A nanobody against a DUF4286 family protein from Sphingobacterium

The surface covered by this nanobody is built around a beta strand of the target, a DUF4286 family protein from Sphingobacterium. Helices lie to one side of the strand, and a neighbouring strand and short loops complete the patch, which mixes hydrophobic side chains with charged ones.

Target sequence, possibly one domain of the protein: MYLYNISILVESPVHDTFLHWLQSEWLPSIRHDVKFLKMLDTPHEGHTYCVQLVVNSENDIRIFRDDHLVALQQYIGTHYGEKVFLFDSTMEYLSGQ

Starting nanobody: QVQLQESGGGLVQAGGSLRVSCAASGRALSSLITAWFRQAPGKEREFLAAMNTKGITAYGDSVRGRFTISRDYAKNSVDLQLDGLRPEDTAVYYCAATPGVLMSDDPDDYDYWGQGTQVTVSS

Here is the predicted structure of the unmutated complex.
């Protein structure tokens, strides 16, 4: 069982416009149960949000990336450039939890 | 097209420090997402650290607090300072880079790779 996390780092000047698109277009298009979170304390300027999902296999992560992350990357590249950045990570649940 | 070459590997005793460096040609590393990975024999590549074009960094859990990624604009290099080395840090250390906005812990997301530099930590 795996936790997949996408951190979305957004500069303050573009924050409201980007967040509106994210919540009105991209998040509703996702065909998985995901958690959408805001990080409260970050060491850098701007805003950080997380999209997280729990899946049973690494192949489910590959499918999610192909179906949804690619679209997010393309939209950011076209409309925001270096004003929005992504960081993703995959974690495996350890036995005894 | 970007070409990456790592240097600075070698033999060091446990508890010691080492600095590995990744020099680039063909493009400024400040315009790329840059990362360091390592691979021990028989294991998959492990994410160590990344830096985006704005200098924001991310670290793998196993190295947080011991390794520091930095960039030297004058040398067009990205460096990894390795402190508090342990025998389990023995591996080939790889520099990677990619354009775009995604810092990833997945090696498959990086377009450009160096050939690696060996770090060996003796007990």
């Amino acid at each position: 069982m795996y936790l997949y996390n996408i951190s979305i780092l957004v500069e303050s000047p573009v924050h409201d416009t980007f967040l509106h698109w994210l919540q009105s277009e991209w998040l509703p298009s996702i065909r998985h149960d995901v958690k959408f979170l805001k990080m409260l304390d970050t060491p850098h300027e701007g805003h950080t949000y997380c999209v997280q999902l729990v899946v049973n296999s690494e192949n489910d992560i590959r499918i999610f990336r192909d179906d949804h992350l690619v679209a997010l990357q393309q939209y950011i590249g076209t409309h925001y450039g270096e004003k929005v950045f992504l960081f993703d990570s995959t974690m495996e649940y350890l036995s005894g939890q | 097209q970007v070409q990456l070459q790592e240097s600075g590997g070698g033999l060091v005793q446990a508890g010691g420090s080492l600095r590995v460096s990744c020099a680039a040609s063909g493009r400024a590393l400040s315009s790329l997402i840059t990362a360091w990975f390592r691979q021990a024999p028989g294991k998959e590549r492990e994410f160590l650290a990344a830096m985006n074009t704005k200098g924001i960094t991310a670290y793998g859990d196993s190295v947080r607090g011991r390794f520091t990624i930095s960039r030297d604009y004058a040398k067009n290099s990205v460096d990894l300072q390795l402190d508090g080395l342990r025998p389990e840090d023995t591996a080939v250390y790889y520099c990677a880079a990619t354009p775009g906005v995604l810092m990833s812990d997945d090696p498959d997301d990086y377009d450009y790779w160096g050939q690696g530099t060996q770090v060996t930590v003796s007990s």

Residues are numbered sequentially along each chain, without an antibody numbering scheme. All structures and effects described here come from a prediction model, not from measurement, and real binding may differ.

The nanobody's CDR3 loop runs along the target strand from F85 to T90. Its V101 and M103 make backbone hydrogen bonds to the strand, while the side chains of V101 and L102 reach the target's helical I76 and Q73, respectively. Further along the loop, D109 forms a salt bridge with the target's R65. In CDR2, N52 rests on the target's F85, T53 hydrogen-bonds to its E82, K54 pairs with its E11, and I56 covers its L9 and H44. Nanobody residues F47 and A58 lie against the target's F87.

Each trial makes one or more replacements in the reference, meaning the best nanobody so far, and is judged against it. The starting design is the first reference.

Trial 1. A28T is predicted to leave binding essentially unchanged. Position 28 lies in CDR1, and neither alanine nor threonine makes a lasting contact with the target. The added hydroxyl and methyl groups appear to have nothing to engage, and the reference keeps its alanine.

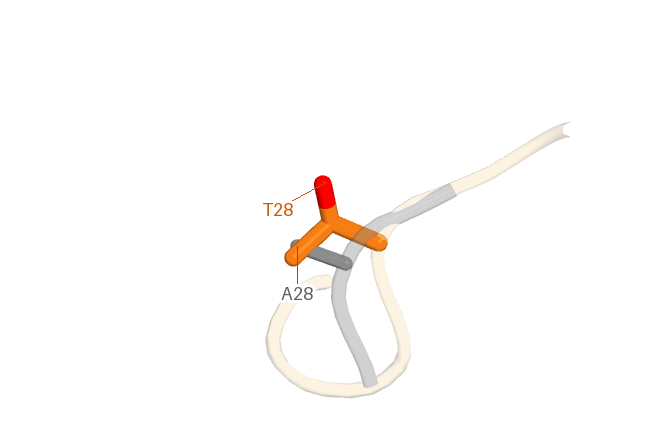
A28T, with the old side chain in gray and the new one in orange; target residues, blue in these close-ups, are too distant to be drawn here. Only one of the repeated predictions is pictured each time, with dashes for its possible hydrogen bonds; the text counts only contacts that most of the models share.

Trial 2. N52M/V101K is predicted to weaken binding greatly. In the reference, N52 of CDR2 lies against the target's F85, and V101 of CDR3 sits among its I76, F85 and L86. The variant has no reliable placement on the target, so its contacts cannot be read. Putting a charged lysine into a hydrophobic site is a plausible cause, but this trial cannot separate it from the methionine.

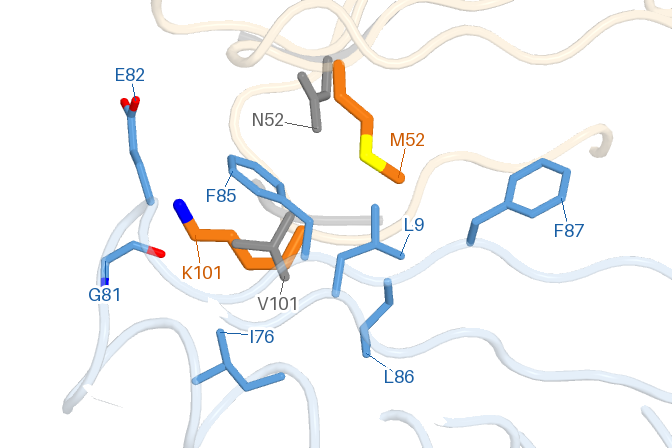
N52M/V101K, shown with target residues including L9, I76, E82, F85 and L86.

Trial 3. G100A is expected to hurt badly. G100 of CDR3 only grazes the target's F85, yet with alanine the model no longer settles on a bound arrangement. So faint a contact does not explain the loss. Glycine allows backbone angles and close approaches that other residues do not, and the loop may need that freedom just before it meets the target strand.

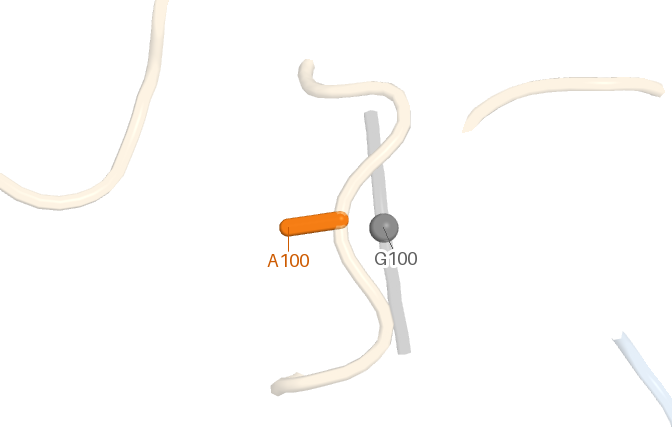
G100A, with no target residue near enough to be drawn.

Trial 4. I33V/M103L is predicted to weaken binding severely. I33 of CDR1 has no persistent contact with the target, whereas M103 lies against the target's F87 and bonds through its backbone to L86 and D88. The variant cannot be placed with confidence. Both replacements keep hydrophobic character but alter shape, which could disturb either the fit against F87 or the nanobody's internal support for its loops.

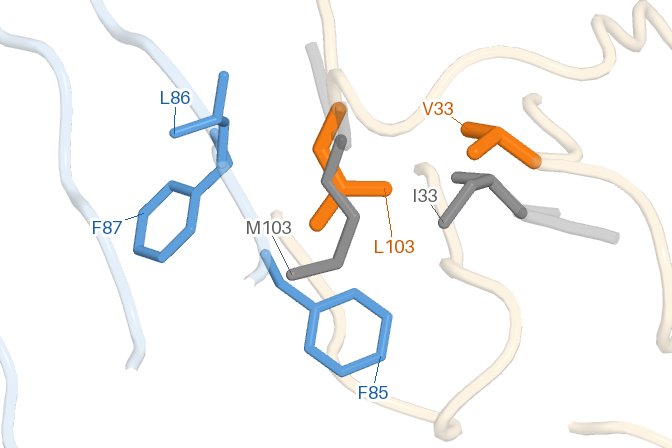
I33V/M103L, shown with the target's F85, L86 and F87.

Trial 5. A large loss of binding is predicted for M103K/D105L. The first replacement puts a charge where methionine meets the target's F87. The second removes an aspartate that touches the target's S89 and hydrogen-bonds to the backbone of T90, although it also sits near the like-charged D88. No dependable complex emerges. Any relief of repulsion seems to be outweighed, and either replacement could be responsible.

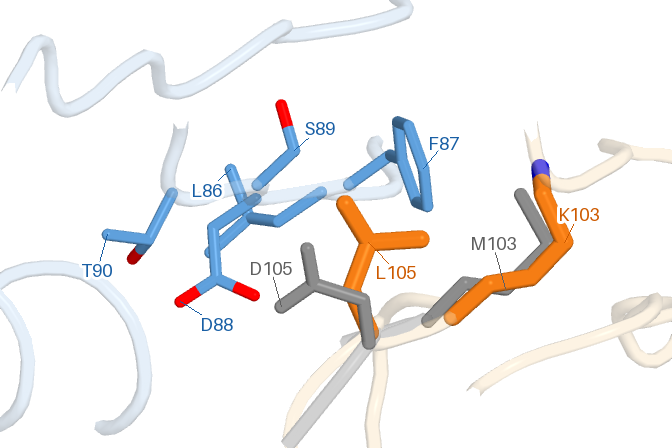
M103K/D105L laid onto the reference pose, beside the target strand from L86 to T90.

Trial 6. V101G/D105P is also expected to hurt greatly. Glycine removes the side chain that meets the target's I76, F85 and L86. Proline removes the carboxylate near the target's T90, restricts the backbone and has no amide hydrogen to donate. Both could loosen the hold of CDR3 on the strand, but the variant's position is too uncertain to show what gives way.

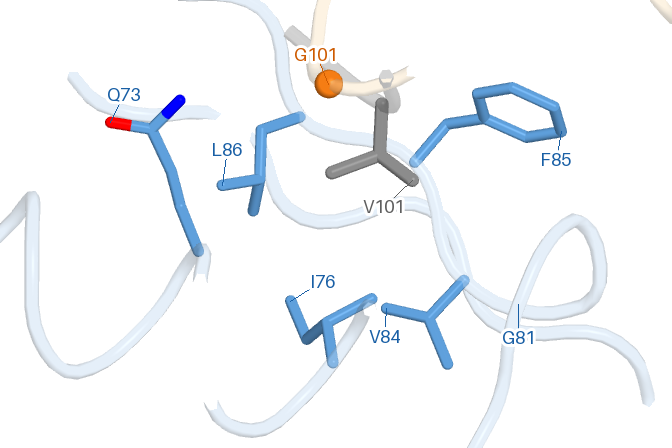
V101G from the V101G/D105P variant, laid onto the reference pose near the target's Q73, I76, F85 and L86.

Trial 7. D106N is predicted to strengthen binding. The aspartate in CDR3 makes no regular contact with the target, and the asparagine only brushes its R65, so direct contacts say little about the gain. One possibility is that an acidic loop benefits from shedding a negative charge as it approaches the target's D88. The variant becomes the reference.

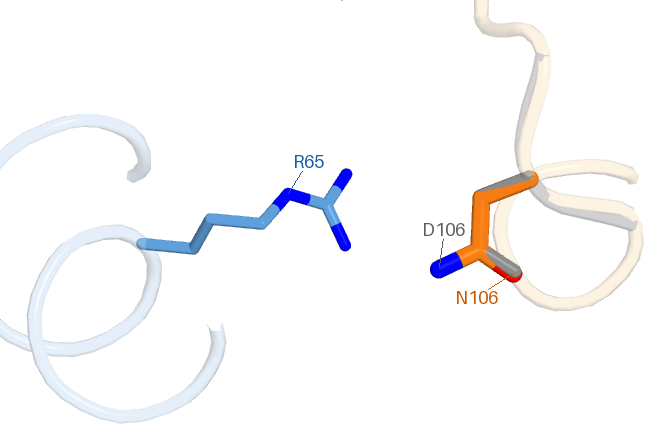
D106N, shown with the target's R65.

Trial 8. L102S is predicted to weaken binding sharply. The leucine spans the target's helical Q73 and strand residues L86, F87 and D88, while serine reaches only L86. The damage spreads, as nanobody T53 loses its hydrogen bond to the target's E82 and V101 loses touch with its F85. This suggests that the bulk of leucine, set between helix and strand, helps seat the wider interface.

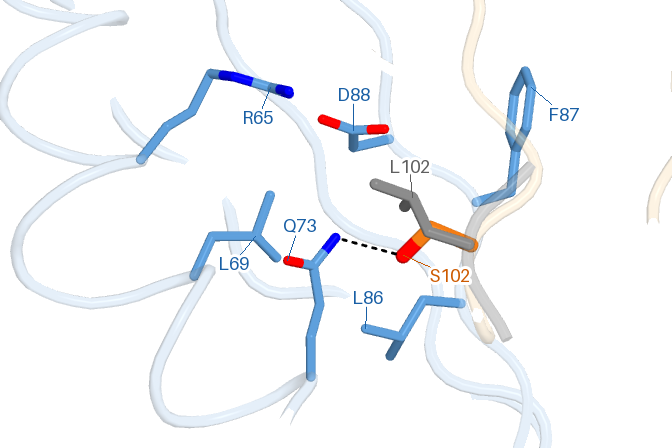
L102S, shown with the target's R65, L69, Q73 and L86 to D88.

Trial 9. V101I is expected to help greatly. Like valine, isoleucine nestles against the target's I76, F85 and L86 and keeps the backbone hydrogen bond to L86. With the same partners, the likely gain is a fuller fit: isoleucine adds a carbon to this hydrophobic site while retaining the beta branching that suits an extended backbone. I101 joins N106 in the reference.

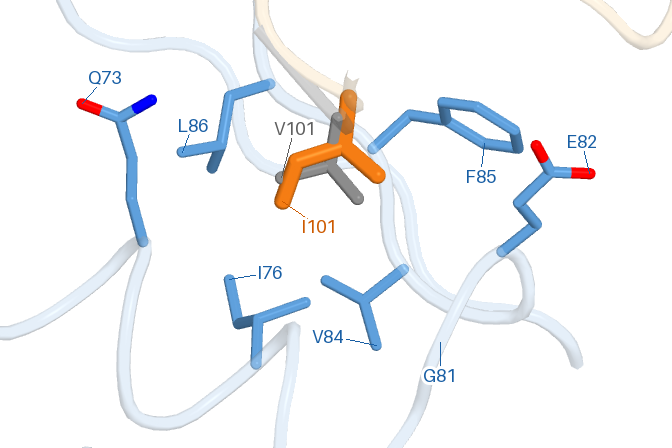
V101I, shown with target residues including Q73, I76, F85 and L86.

Trial 10. I101K is predicted to weaken binding by a wide margin. Lysine forms a salt bridge with the target's E82, but gives up the contacts with I76, F85 and L86, including the backbone hydrogen bond. Nanobody I56 gains contact with the target's F85, while L102 comes away from its Q73 and F87. A surface ion pair appears to be poor compensation for hydrophobic burial and strand pairing.

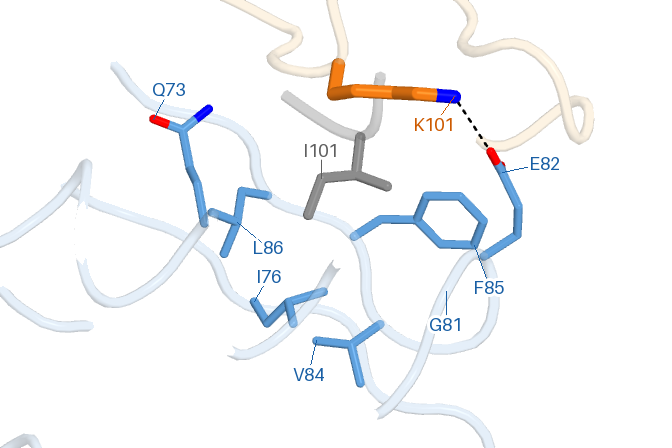
I101K, shown with target residues including I76, E82, F85 and L86.

Trial 11. D109S/D111A is expected to help. At position 109 of CDR3, a salt bridge with the target's R65 becomes a serine hydrogen bond to the same arginine, and a negative charge close to the target's D88 disappears. Position 111 has no stable contact before or after. Elsewhere, nanobody I101 now touches the target's E82, while the close contact of K54 with that side of the site, at E82, is reduced. Lower repulsion with R65 still engaged is a reasonable explanation, though neither replacement can be credited alone. Both enter the reference.

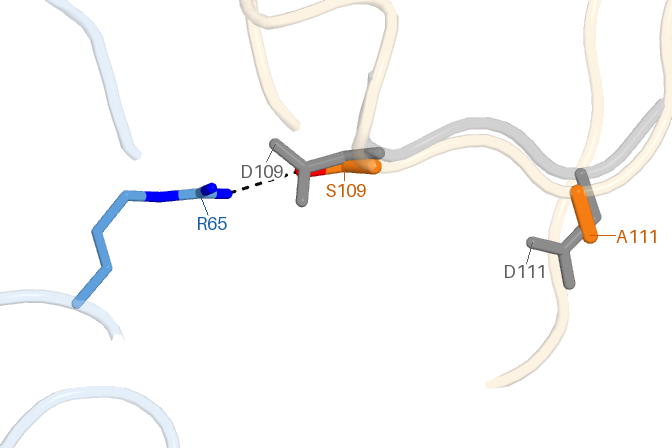
D109S/D111A, shown with the target's R65.

Trial 12. L102F is predicted to weaken binding markedly. Phenylalanine retains leucine's partners on the target, Q73, L86, F87 and D88, and also reaches L69. However, the side chain of nanobody I101 no longer rests against the target's L86. The rigid ring may be too large for the space and displace its neighbour. Taken with the serine result, this points to a site selective for size and shape.

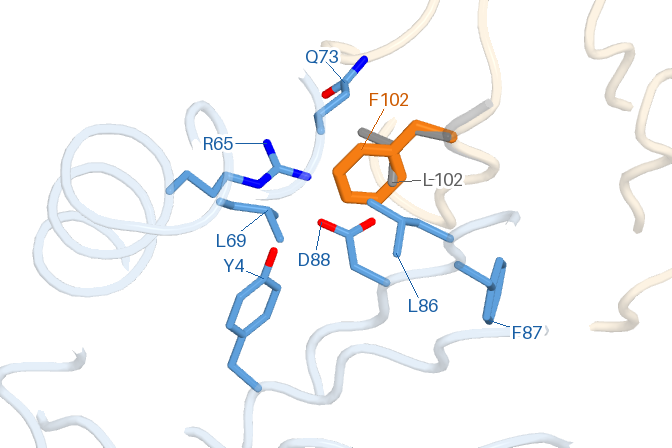
L102F, shown with target residues including L69, Q73, L86, F87 and D88.

Trial 13. S104P is expected to hurt severely. The serine hydrogen-bonds to the target's D88, and with proline the model finds no convincing way to seat the nanobody. Proline can donate a hydrogen bond from neither side chain nor backbone. It probably also distorts CDR3 between M103 and D105, both of which bond to the target strand.

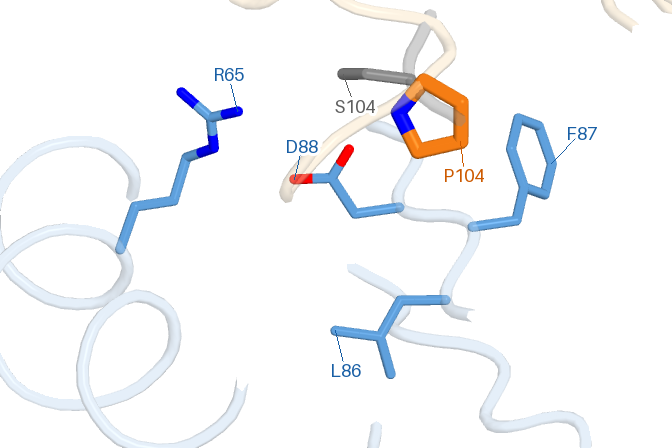
S104P laid onto the reference pose, near the target's R65, L86, F87 and D88.

Trial 14. T53H is predicted to weaken binding. Threonine in CDR2 touches the target's E82 and hydrogen-bonds to it; histidine does the same and adds contact with the target's F85. The contacts therefore do not account for the loss. The larger ring may be harder to accommodate in this loop, and T53 stays.

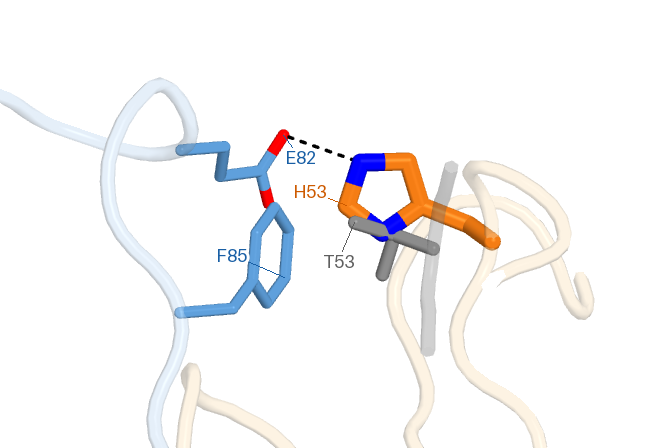
T53H, shown with the target's E82 and F85.

Trial 15. D105E is expected to hurt. Glutamate preserves the aspartate's contact with the target's S89 and its hydrogen bonds to the backbone at D88 and T90. It also gains contact with F87 and further bonding to D88, and the close approach of like charges is no longer seen. These apparently favorable changes leave the result unexplained, although a longer, more flexible side chain may cost more to fix in place.

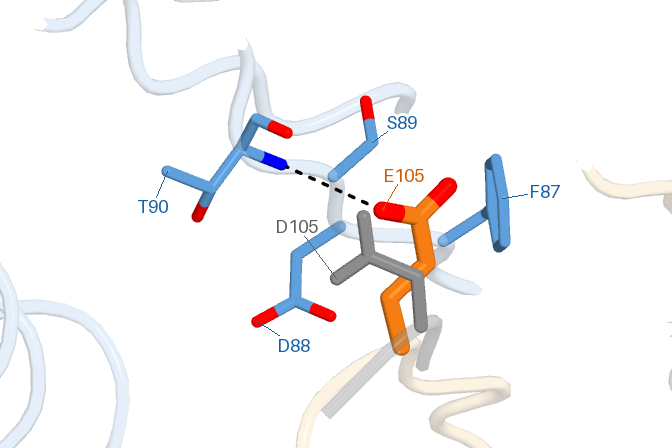
D105E, shown with the target's F87, D88, S89 and T90.

Trial 16. Weaker binding is predicted for I101M/D105E. Methionine keeps isoleucine's contacts with the target's Q73, I76, F85 and L86 but not with E82. Glutamate again reaches the target's F87, this time without the backbone bond to D88. Nanobody K54 loses its hydrogen bond to the backbone of the target's E82, while N106 settles against its R65. Since D105E is unfavorable alone, the effect of methionine is uncertain, but it does not rescue the pair.

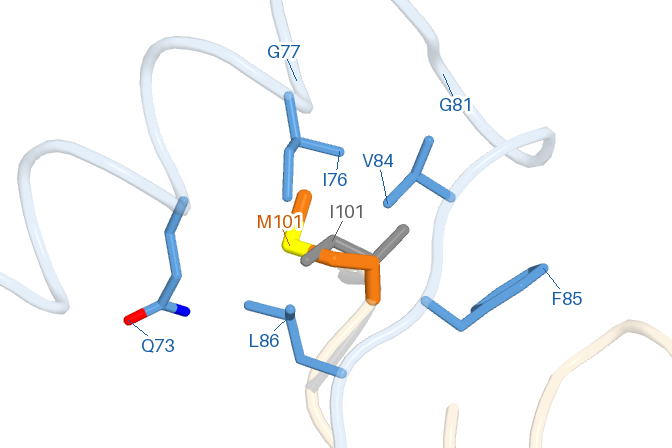
I101M from the I101M/D105E variant, shown with target residues including Q73, I76, F85 and L86.

Trial 17. S104T/N106S is predicted to weaken binding. Threonine maintains the hydrogen bond to the target's D88, and serine, like asparagine, lies at the very edge of contact with its R65. Nothing in these contacts explains the decline. The extra methyl group at 104 or the lost amide at 106 might alter the preferred shape of CDR3.

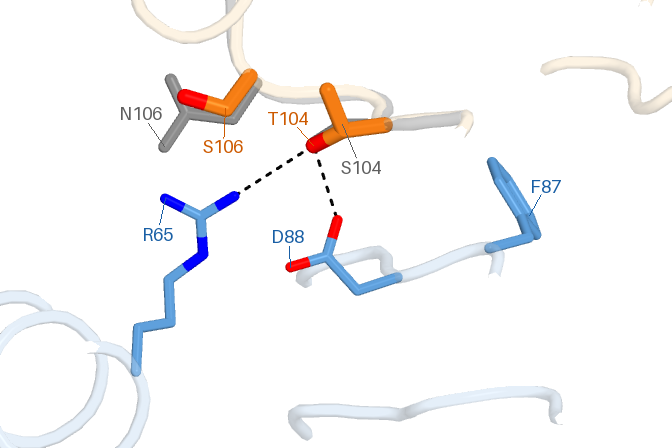
S104T/N106S, shown with the target's R65, F87 and D88.

Trial 18. M103I/N106E is expected to hurt. Isoleucine keeps methionine's backbone bonds to the target's L86 and D88 and its contact with F87. Glutamate lies more firmly against the target's R65 than asparagine does, and nanobody K54 regains close contact with the target's E82. Restoring a negative charge at 106 would reverse the change of trial 7, which fits the outcome, but branching at 103 may also contribute.

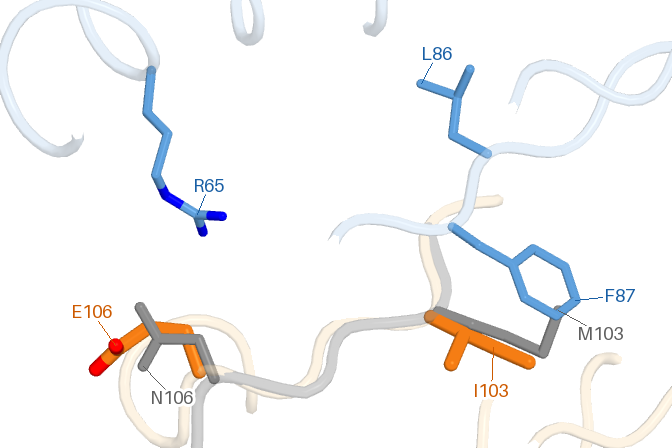
M103I/N106E, shown with the target's R65, L86 and F87.

Trial 19. N52M is predicted to weaken binding. Methionine keeps asparagine's contact with the target's F85 and extends to its L9, and nanobody K54 again presses against the target's E82. The added hydrophobic contact does not explain a loss; perhaps the small polar amide better supports the turn of CDR2. This milder result, alongside trial 10, suggests that lysine did more of the damage in trial 2, although the references differ.

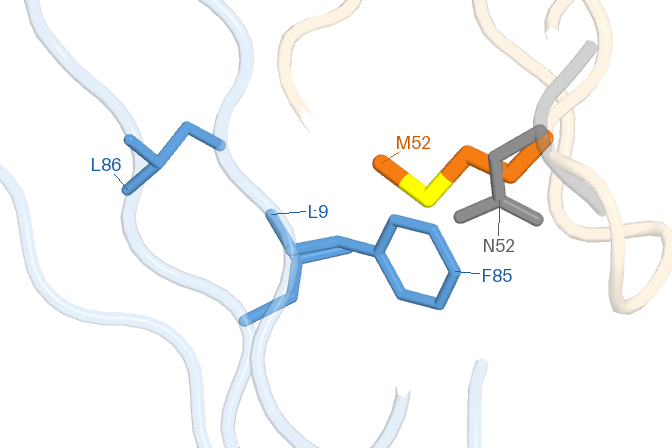
N52M, shown with the target's L9, F85 and L86.

The best design overall is the reference established in trial 11, carrying V101I/D106N/D109S/D111A. It is predicted to bind much more strongly than the starting nanobody, and its interface is modelled with confidence.

Final nanobody: QVQLQESGGGLVQAGGSLRVSCAASGRALSSLITAWFRQAPGKEREFLAAMNTKGITAYGDSVRGRFTISRDYAKNSVDLQLDGLRPEDTAVYYCAATPGILMSDNPDSYAYWGQGTQVTVSS

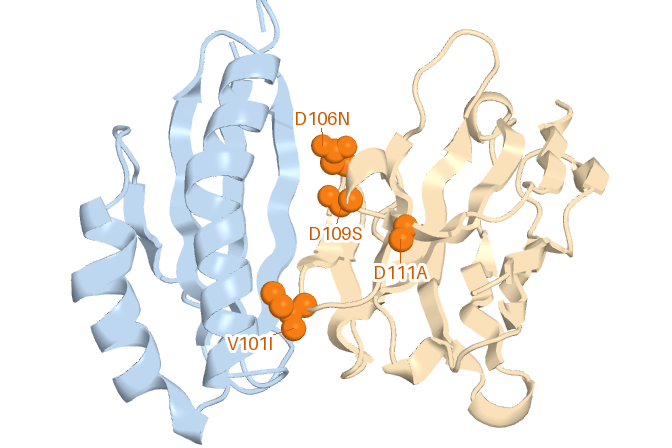
The whole final complex, with the target in pale blue, the nanobody in pale orange and the side chains that differ from the start as orange spheres.

For this target, the predictions favor a binder whose CDR3 pairs with the target strand at L86 and D88 through the backbone of positions 101, 103 and 105. Position 101 needs a hydrophobic side chain against the target's I76, F85 and L86, with isoleucine the best of those tried. Leucine at 102 fits between the target's helix and strand, where both a small polar residue and an aromatic ring fare much worse. Glycine at 100, serine at 104 and aspartate at 105 are best kept. So is methionine at 103 against the target's F87, although its alternatives were tried only in combination.

Around that core, the predictions favor a less acidic CDR3, with asparagine at 106 and, as a pair, serine at 109 and alanine at 111; the serine still bonds to the target's R65. In CDR2, they favor the compact polar N52 and T53 beside the target's F85 and E82. The binder's K54 salt bridge, I56 and the F47 and A58 contacts with the target's F87 remain in the final interface, but these positions were never varied. The main things to avoid are lysine at 101, proline in the strand-pairing segment, and enlarging a side chain merely to add contacts, which at 52, 53, 102 and 105 is predicted to weaken binding.